Engineer: The target is UPF0502 protein Gbem_0194 from Citrifermentans bemidjiense.

Target sequence: MRMNLSELEIRILGCLMEKELATPEIYPLTLNALASACNQKSNRDPVMSVTEADLLRGLEALGARGLARLTTTGGRVAKYCHSATDNLRLAAAERAVLAELMLRGAQTAAELRSRGERMTEMGDIESVEETLRKLQQHGPPLVVRLPRQPGRKEQRYLQVFAGLPEFPDELDISEEMEPAAGPRAAAGRPAVGNERLERLEEGIGSLRQEIAALRREVQEMMDAFA

Starting minibinder: NNHDSRVLRELERIVEAAVRRMQRRGMSPEEALEHLAELFNDLKDELTPDQKEEFKRIMKRAAKRHGILR

Structure prediction before any mutation:
């Protein structure tokens, strides 16, 4: 199966897989719920603004590939589900890892373990690494391990539904998308100039602001519950 | 009215099932509240304002019954 999914199709598929695991009580999703999931500000990188028209086109394209389908469960409102589990025969941890990679891009095993826990029990780091190995050895491969990047000790993984990357140098430039990534390991390696260090420091500050905003949103919801 | 009652009963079933799953997974009260917020945000655009307010009350009652809120 060759996968050359668009960024939108990857977001839609990732959301369907995420919500099946994280909030199964509302899965399958209505069109409105799926749009909200695609446009979430939390647990998404990048944050997107998917229109209903885009969503329907993406669902049609995924349907043509056998990855999503319209279904109706217990009601008259149209609902959508993914078919990746049946077509790819994936365990829950494998689905959680793939969903995280679709929703946030390239990540280390440690990031996947931490972020996947809201979807399923991920186990220890060795369990996540085994899950990644199974996904890499899948026929066809569903995940690729990226070459080690200068200044980083941990390798990152990427889903291959958008096609195989040429080389990860461009993914390093997307470090602005690494709000949870720590500072670059620097000792004994060629340093990128002060401009990259300044971008990392700005990214850490932005991540802290995003976390604070999320905590305020959760607190406002808890207060509305009071 | 029959439609509203059906929606509210369905919301009650959804919330109770979600809270029981969160407890089986051993989620902390903070994690459970975050998941309840996610659940609310996933459904809110399908609800009338009155139904949203009742949804919040349903969540609060379930959270108290299950020890997520005091």
């Amino acid at each position: 199966m060759r996968m050359n999914l668009s960024e939108l199709e990857i977001r839609i598929l990732g959301c369907l897989m995420e919500k099946e695991l994280a909030t199964p009580e509302i899965y399958p999703l209505t069109l409105n719920a799926l749009a909200s999931a695609c446009n979430q500000k939390s647990n998404r990188d990048p944050v997107m603004s998917v229109t209903e028209a885009d969503l329907l086109r993406g669902l049609e394209a995924l349907g043509a590939r056998g990855l999503a389908r319209l279904t109706t469960t217990g009601g008259r409102v149209a609902k959508y589900c993914h078919s990746a589990t049946d077509n790819l025969r994936l365990a829950a941890a494998e689905r959680a890892v793939l969903a995280e990679l679709m929703l946030r891009g390239a990540q280390t095993a440690a990031e996947l373990r931490s972020r996947g826990e809201r979807m399923t029990e991920m186990g220890d780091i060795e369990s996540v690494e085994e899950t990644l190995r199974k996904l890499q050895q899948h026929g066809p491969p569903l995940v690729v391990r990226l070459p080690r990047q200068p200044g980083r000790k941990e390798q990152r993984y990427l889903q291959v539904f958008a096609g195989l990357p040429e080389f990860p140098d461009e993914l390093d430039i997307s470090e602005e998308m690494e709000p949870a990534a720590g500072p670059r390991a620097a000792a004994g390696r060629p340093a990128v100039g002060n401009e990259r260090l300044e971008r990392l420091e700005e990214g850490i500050g932005s991540l802290r602001q995003e976390i604070a905003a999320l905590r305020r949103e959760v607190q406002e919801m808890m207060d509305a519950f009071a | 009215n029959n439609h509203d009652s059906r929606v509210l009963r369905e919301l009650e079933r959804i919330v109770e099932a979600a809270v029981r799953r969160m407890q089986r997974r051993g989620m902390s009260p903070e994690e459970a509240l975050e998941h309840l917020a996610e659940l609310f945000n996933d459904l809110k655009d399908e609800l009338t304002p009155d139904q949203k307010e009742e949804f919040k009350r349903i969540m609060k009652r379930a959270a108290k019954r299950h020890g997520i809120l005091r």

Analyst: Every structure and every effect on binding here is computed, not measured.

Engineer: What does L33Q do in the binder's second helix?

Analyst: It leaves predicted affinity about unchanged. Leucine rests against target M222, while glutamine meets neighboring M221 in a shifted pose. The starting sequence remains the working design.

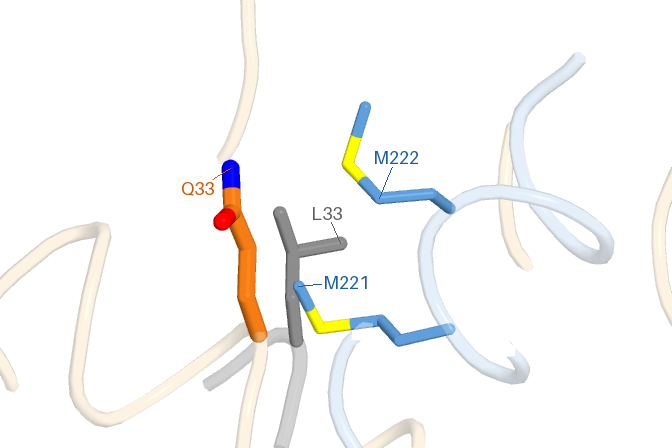
L33Q beside target M221 and M222, with the old side chain gray, the new one orange and target residues blue. Each close-up shows one of several predicted models, with close polar atoms joined by dashes; some don't hold up in repeat predictions, and the text doesn't count them.

Engineer: How about A17N, E38Y, D45H and K60V, spread over all three helices?

Analyst: That variant comes out level. Y38 lies against target R118, giving up both a salt bridge to K19 and a likely repulsion from E18. H45 stays by target S36, V60 loses F225 and A226, and position 17 remains peripheral.

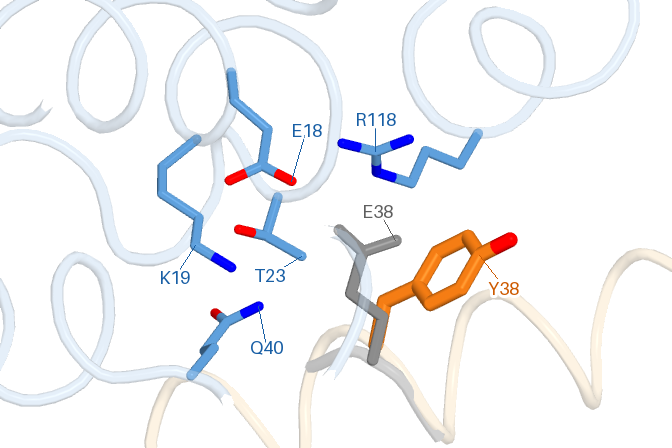
E38Y with target E18, K19, T23 and R118.

Engineer: And I14N, in the first helix?

Analyst: It is expected to reduce affinity sharply, with no reliable pose. I14 only grazes target E25 and I26, so its contacts hardly explain this. Asparagine may disturb the binder's own hydrophobic packing.

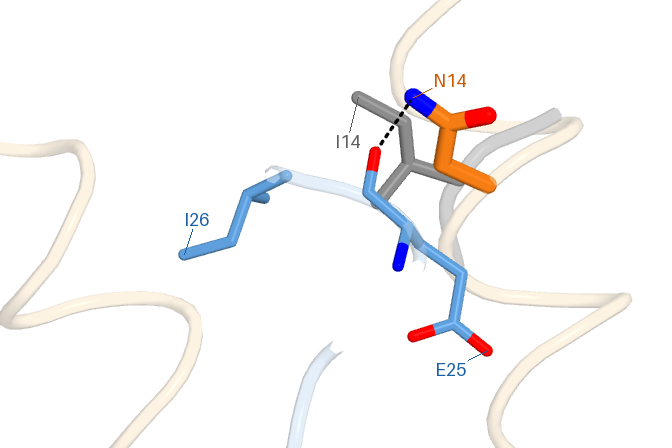
I14N near target E25 and I26.

Engineer: What about A18R, R21N, H35Y and A37V?

Analyst: They fall far behind in the prediction, leaving the placement uncertain. Binder R21 normally forms a salt bridge with target E25 and hydrogen-bonds to the A22 backbone. Losing that may matter, but the other mutations could contribute.

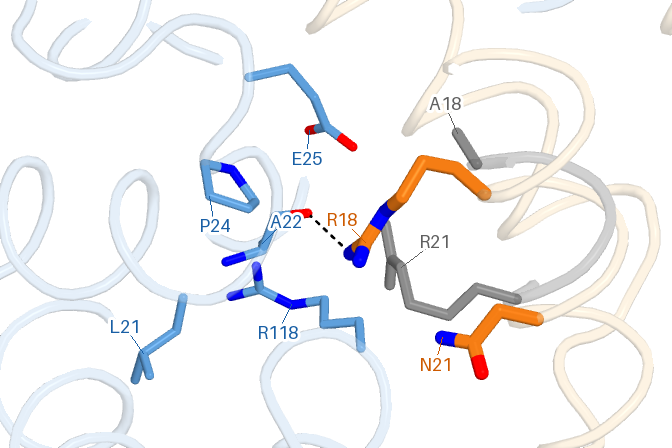
A18R and R21N near target A22, P24 and E25, with the old binder overlaid on the new pose.

Engineer: What happens with M22R in helix 1 and E46D in helix 2?

Analyst: Predicted affinity drops steeply, and no dependable pose emerges. In the working design, E46 hydrogen-bonds to target T30, while M22 has no consistent partner. Either mutation could be responsible.

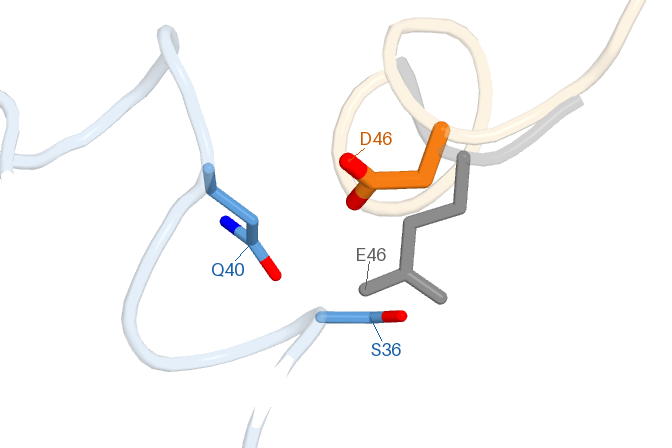
E46D near target S36 and Q40, with the old binder overlaid on the new pose.

Engineer: And E46D with L33M, K60R and H66Y?

Analyst: This also lands far behind in the prediction. The original residues at 46, 33 and 60 touch target T30, M222 and F225 respectively, but the new pose is too uncertain to reveal a cause.

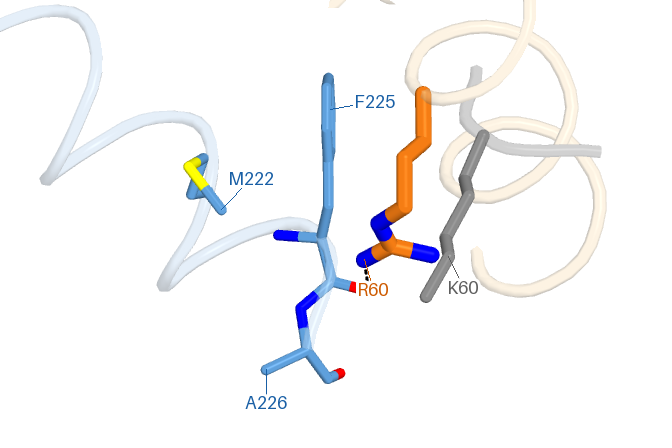
K60R with target M222, F225 and A226.

Engineer: What does D42L do in helix 2?

Analyst: It is expected to enhance affinity greatly. Aspartate touches target I26 and forms a salt bridge with K19. Leucine gives up the bridge but packs against both residues, plus target T23 and A37. Covering this largely nonpolar patch seems worth more than the charge pair. D42L enters the working design.

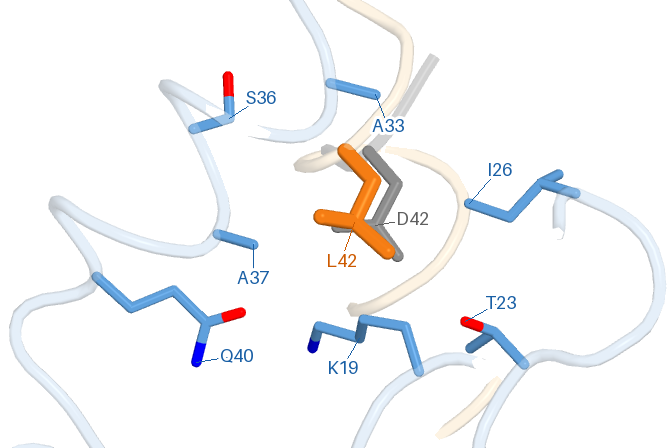
D42L among target K19, T23, I26 and A37.

Engineer: From there, what about H35T, L42T, D45Q and K60Y?

Analyst: The prediction is essentially a tie. T35 loses a hydrogen bond to the target's A22 backbone, T42 makes one to K19, and Q45 stays marginal. In the shifted pose, Y60 reaches target M221, M222 and F225, perhaps offsetting losses. L42 stays.

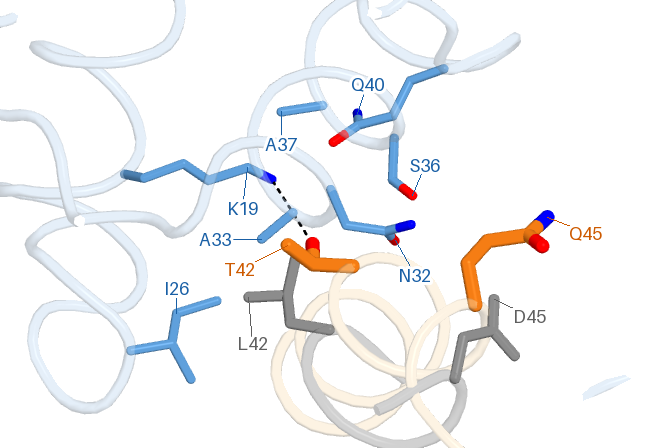
L42T and D45Q with target K19, I26, N32 and S36.

Engineer: How do R21L, L42M, E46K and K56V fare?

Analyst: They come out far behind, without a trustworthy predicted pose. The variant removes side chains that bond to target E25 and T30, a plausible cost, though no mutation is isolated.

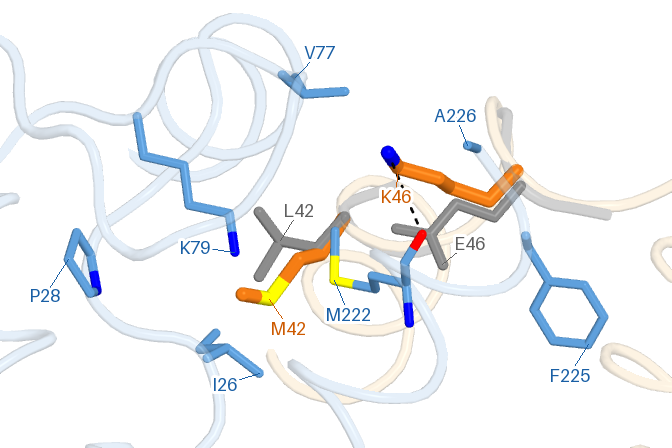
L42M and E46K with target I26, P28, K79 and F225, with the old binder overlaid on the new pose.

Engineer: And L39I, L42D, A63L and R65K?

Analyst: A large loss of affinity is expected, and the placement is unresolved. Binder L39 and L42 both cover target T23 and I26 beforehand, while positions 63 and 65 lack steady contacts. Restoring aspartate probably contributes.

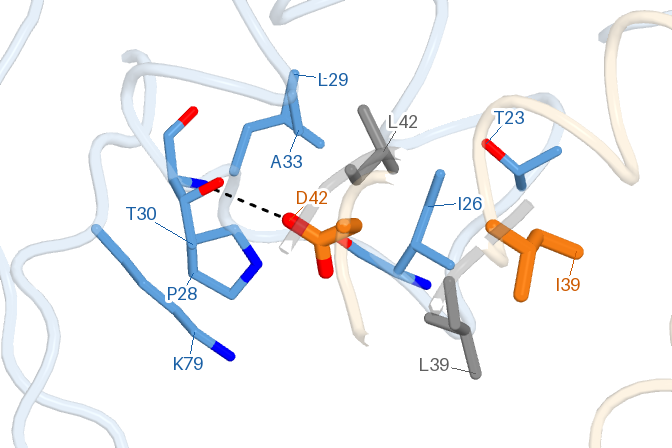
L42D and L39I with target T23, I26, L29 and A33.

Engineer: What does M22R do alone?

Analyst: It comes out behind in the prediction. Unlike methionine, arginine brushes target A22 and R118, and binder L42 loses touch with target T23. The cost may be indirect.

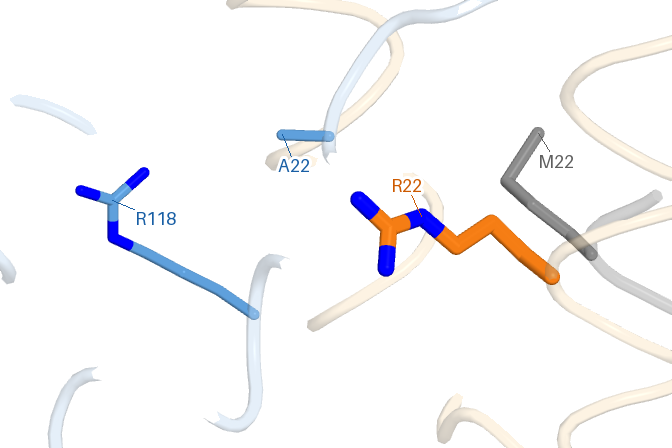
M22R near target A22 and R118.

Engineer: What about R6E, L42M, K56L and K60V?

Analyst: Together they are expected to reduce affinity. E6 removes a like-charge pairing with target R76, and L56 and V60 reach target E210 and I211. However, the pose moves, and binder positions 38, 39 and 42 all lose target T23, which may outweigh those gains.

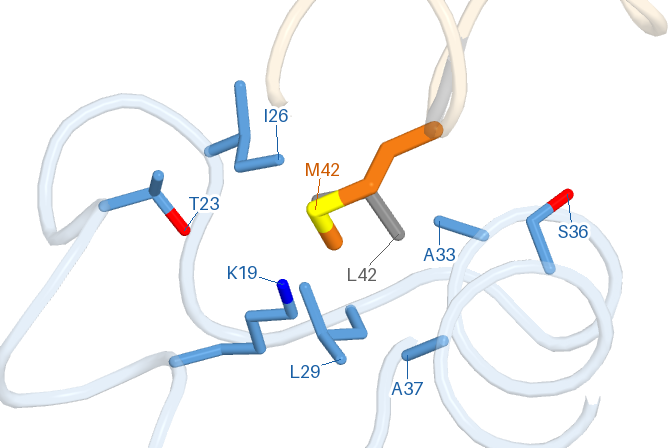
L42M near target K19, T23, I26 and L29, with the old binder overlaid on the new pose.

Engineer: And H35Q, D45G, M59I and K60R?

Analyst: Predicted affinity holds about steady. In helix 3, I59 and R60 pick up target F225, while Q35 loses the bond to A22 and G45 barely reaches N32. None is carried forward.

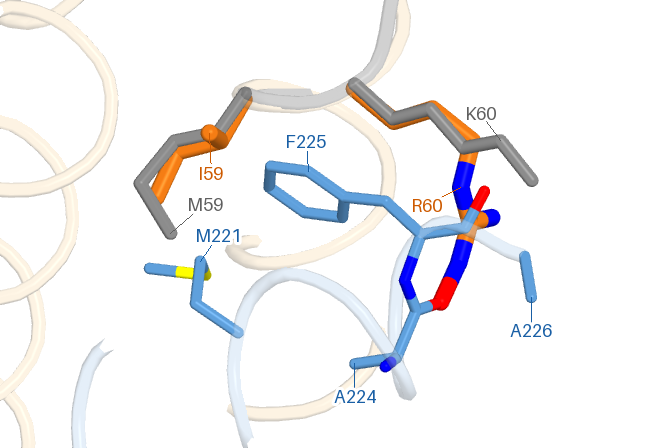
K60R and M59I with target M221, A224, F225 and A226.

Engineer: How does L42M do when paired with K60I?

Analyst: The pair comes out ahead in the prediction and joins the working design. As the pose shifts, M42 trades target T23 and A37 for L29 and A33. I60 settles against target V218 and M221, where lysine has no stable contact. That hydrophobic match may help, though the mutations share the credit.

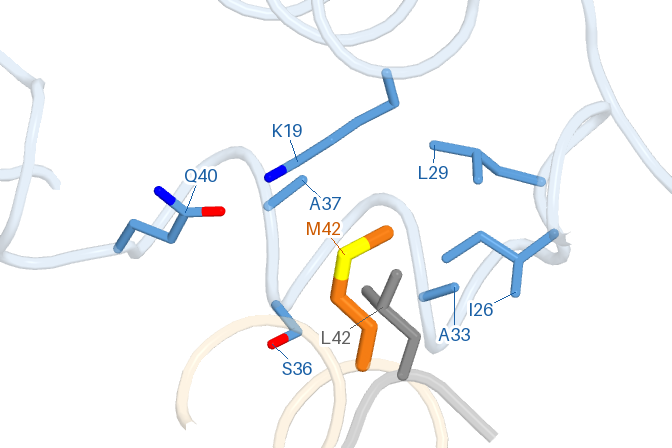
L42M among target K19, I26, L29 and A33.

Engineer: What about E46D by itself?

Analyst: It makes little predicted difference and is not kept. The shorter acid retains the hydrogen bond to target T30 and adds one to N32, while contacts elsewhere rearrange. Aspartate is therefore tolerated, at least in this background.

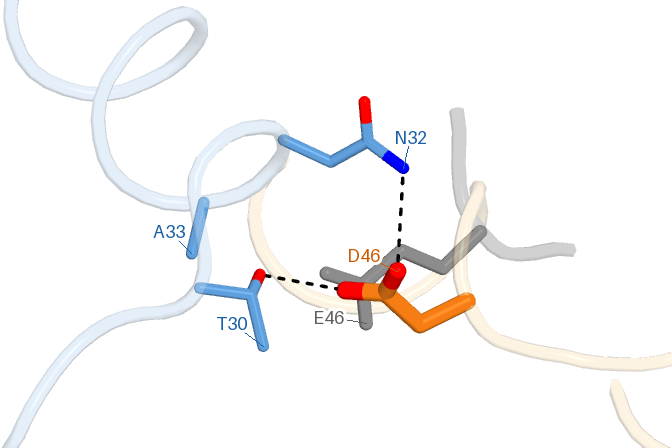
E46D with target T30, N32 and A33.

Engineer: And E46D combined with L39I, M42L and R70Q?

Analyst: This variant is expected to enhance affinity and becomes the working design. I39 moves from target I26 to T23, L42 regains target T23 and A37, and D46 bonds to T30 and N32. Q70, at the binder's end, loses a faint touch on M222. Renewed coverage of T23 may help, but no single mutation can be credited.

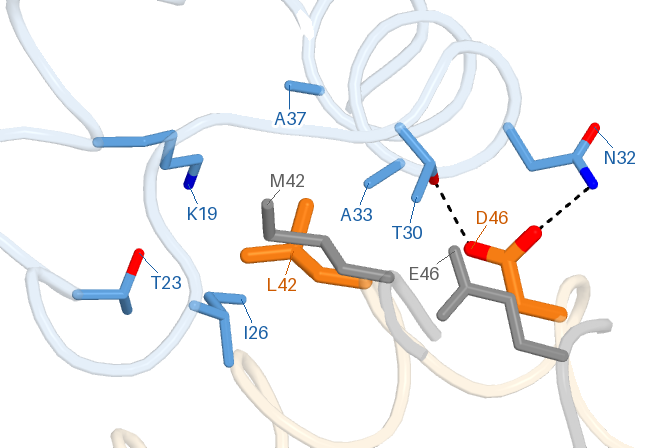
M42L and E46D with target K19, T23, I26, T30 and N32.

Engineer: What do V7I in helix 1 and M27F in the following loop do?

Analyst: They come out even in the prediction. Neither original residue engages the target consistently. I7 only skims target R76, and F27 finds no lasting partner.

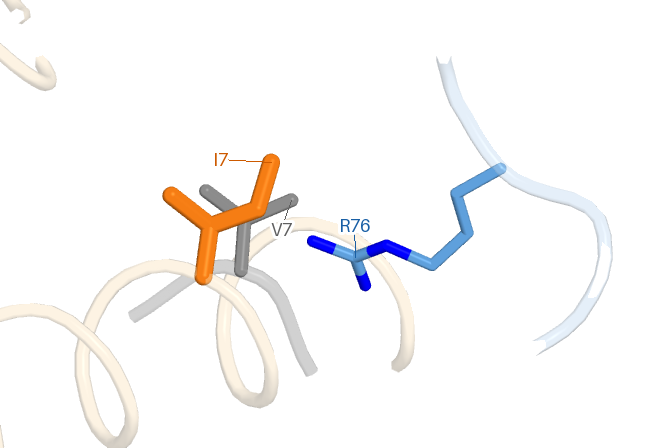
V7I near target R76.

Engineer: How about S5E with L33Q?

Analyst: That variant slips slightly behind in the prediction. Position 5 stays off the interface, and Q33 loses light contact with target L214 and R215. Binder K56 also loses its salt bridge to target E217, a possible cause.

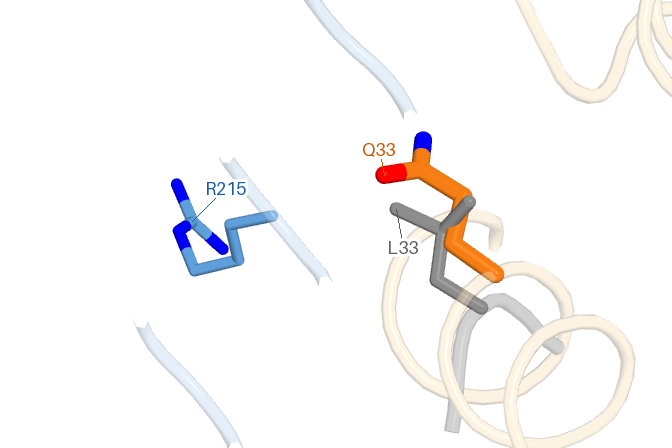
L33Q near target R215.

Engineer: And M27F alone?

Analyst: No real change in affinity is expected. Phenylalanine edges up to target E117 and R118. With the pose shifted, binder R25 gains a salt bridge to target E121, while K56 loses its bridge to E217. The working design stands.

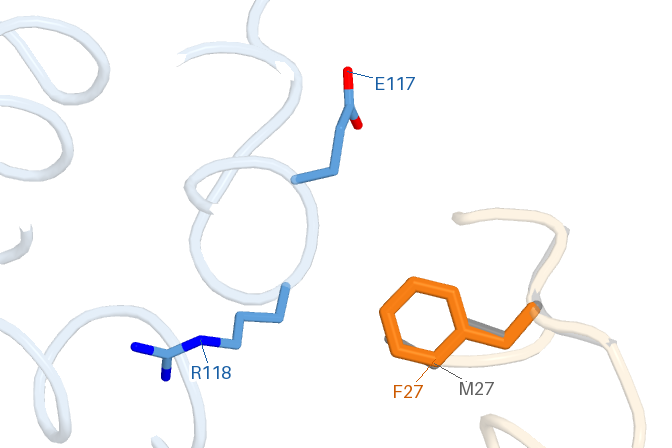
M27F near target E117 and R118, with the old binder overlaid on the new pose.

Engineer: Which design is best overall?

Analyst: The one carrying L39I, D42L, E46D, K60I and R70Q. It comes out far ahead of the start, with a confidently predicted interface.

Its sequence: NNHDSRVLRELERIVEAAVRRMQRRGMSPEEALEHLAEIFNLLKDDLTPDQKEEFKRIMIRAAKRHGILQ

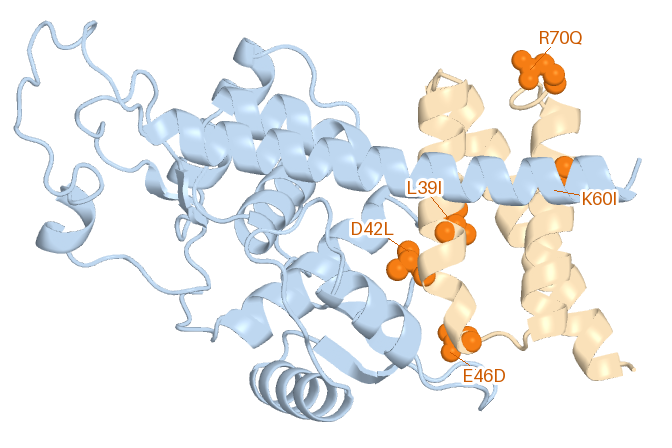
The final complex, with the target pale blue, the binder pale orange and side chains that differ from the start as orange spheres.

Engineer: So what does this target want from a binder?

Analyst: Most clearly, the predictions favor a hydrophobic side chain at binder position 42, against target K19, T23, I26, A33 and A37. Leucine has the direct evidence, while methionine and threonine work in some combinations. Nearby, binder I39 covers target T23, and an acid at 46 hydrogen-bonds to T30, with aspartate also bonding to N32.

The favored design also places nonpolar I60 against target V218, M221 and M222, although that mutation is never isolated. Around these patches, binder R21, R25, E38 and K56 form salt bridges with target E25, E117, K19 and E217 respectively.

The predictions argue against aspartate at binder position 42, asparagine at 14 and arginine at 22, even though the latter two positions have little direct contact. Replacing binder R21 also looks risky, though that evidence comes only from combined mutations.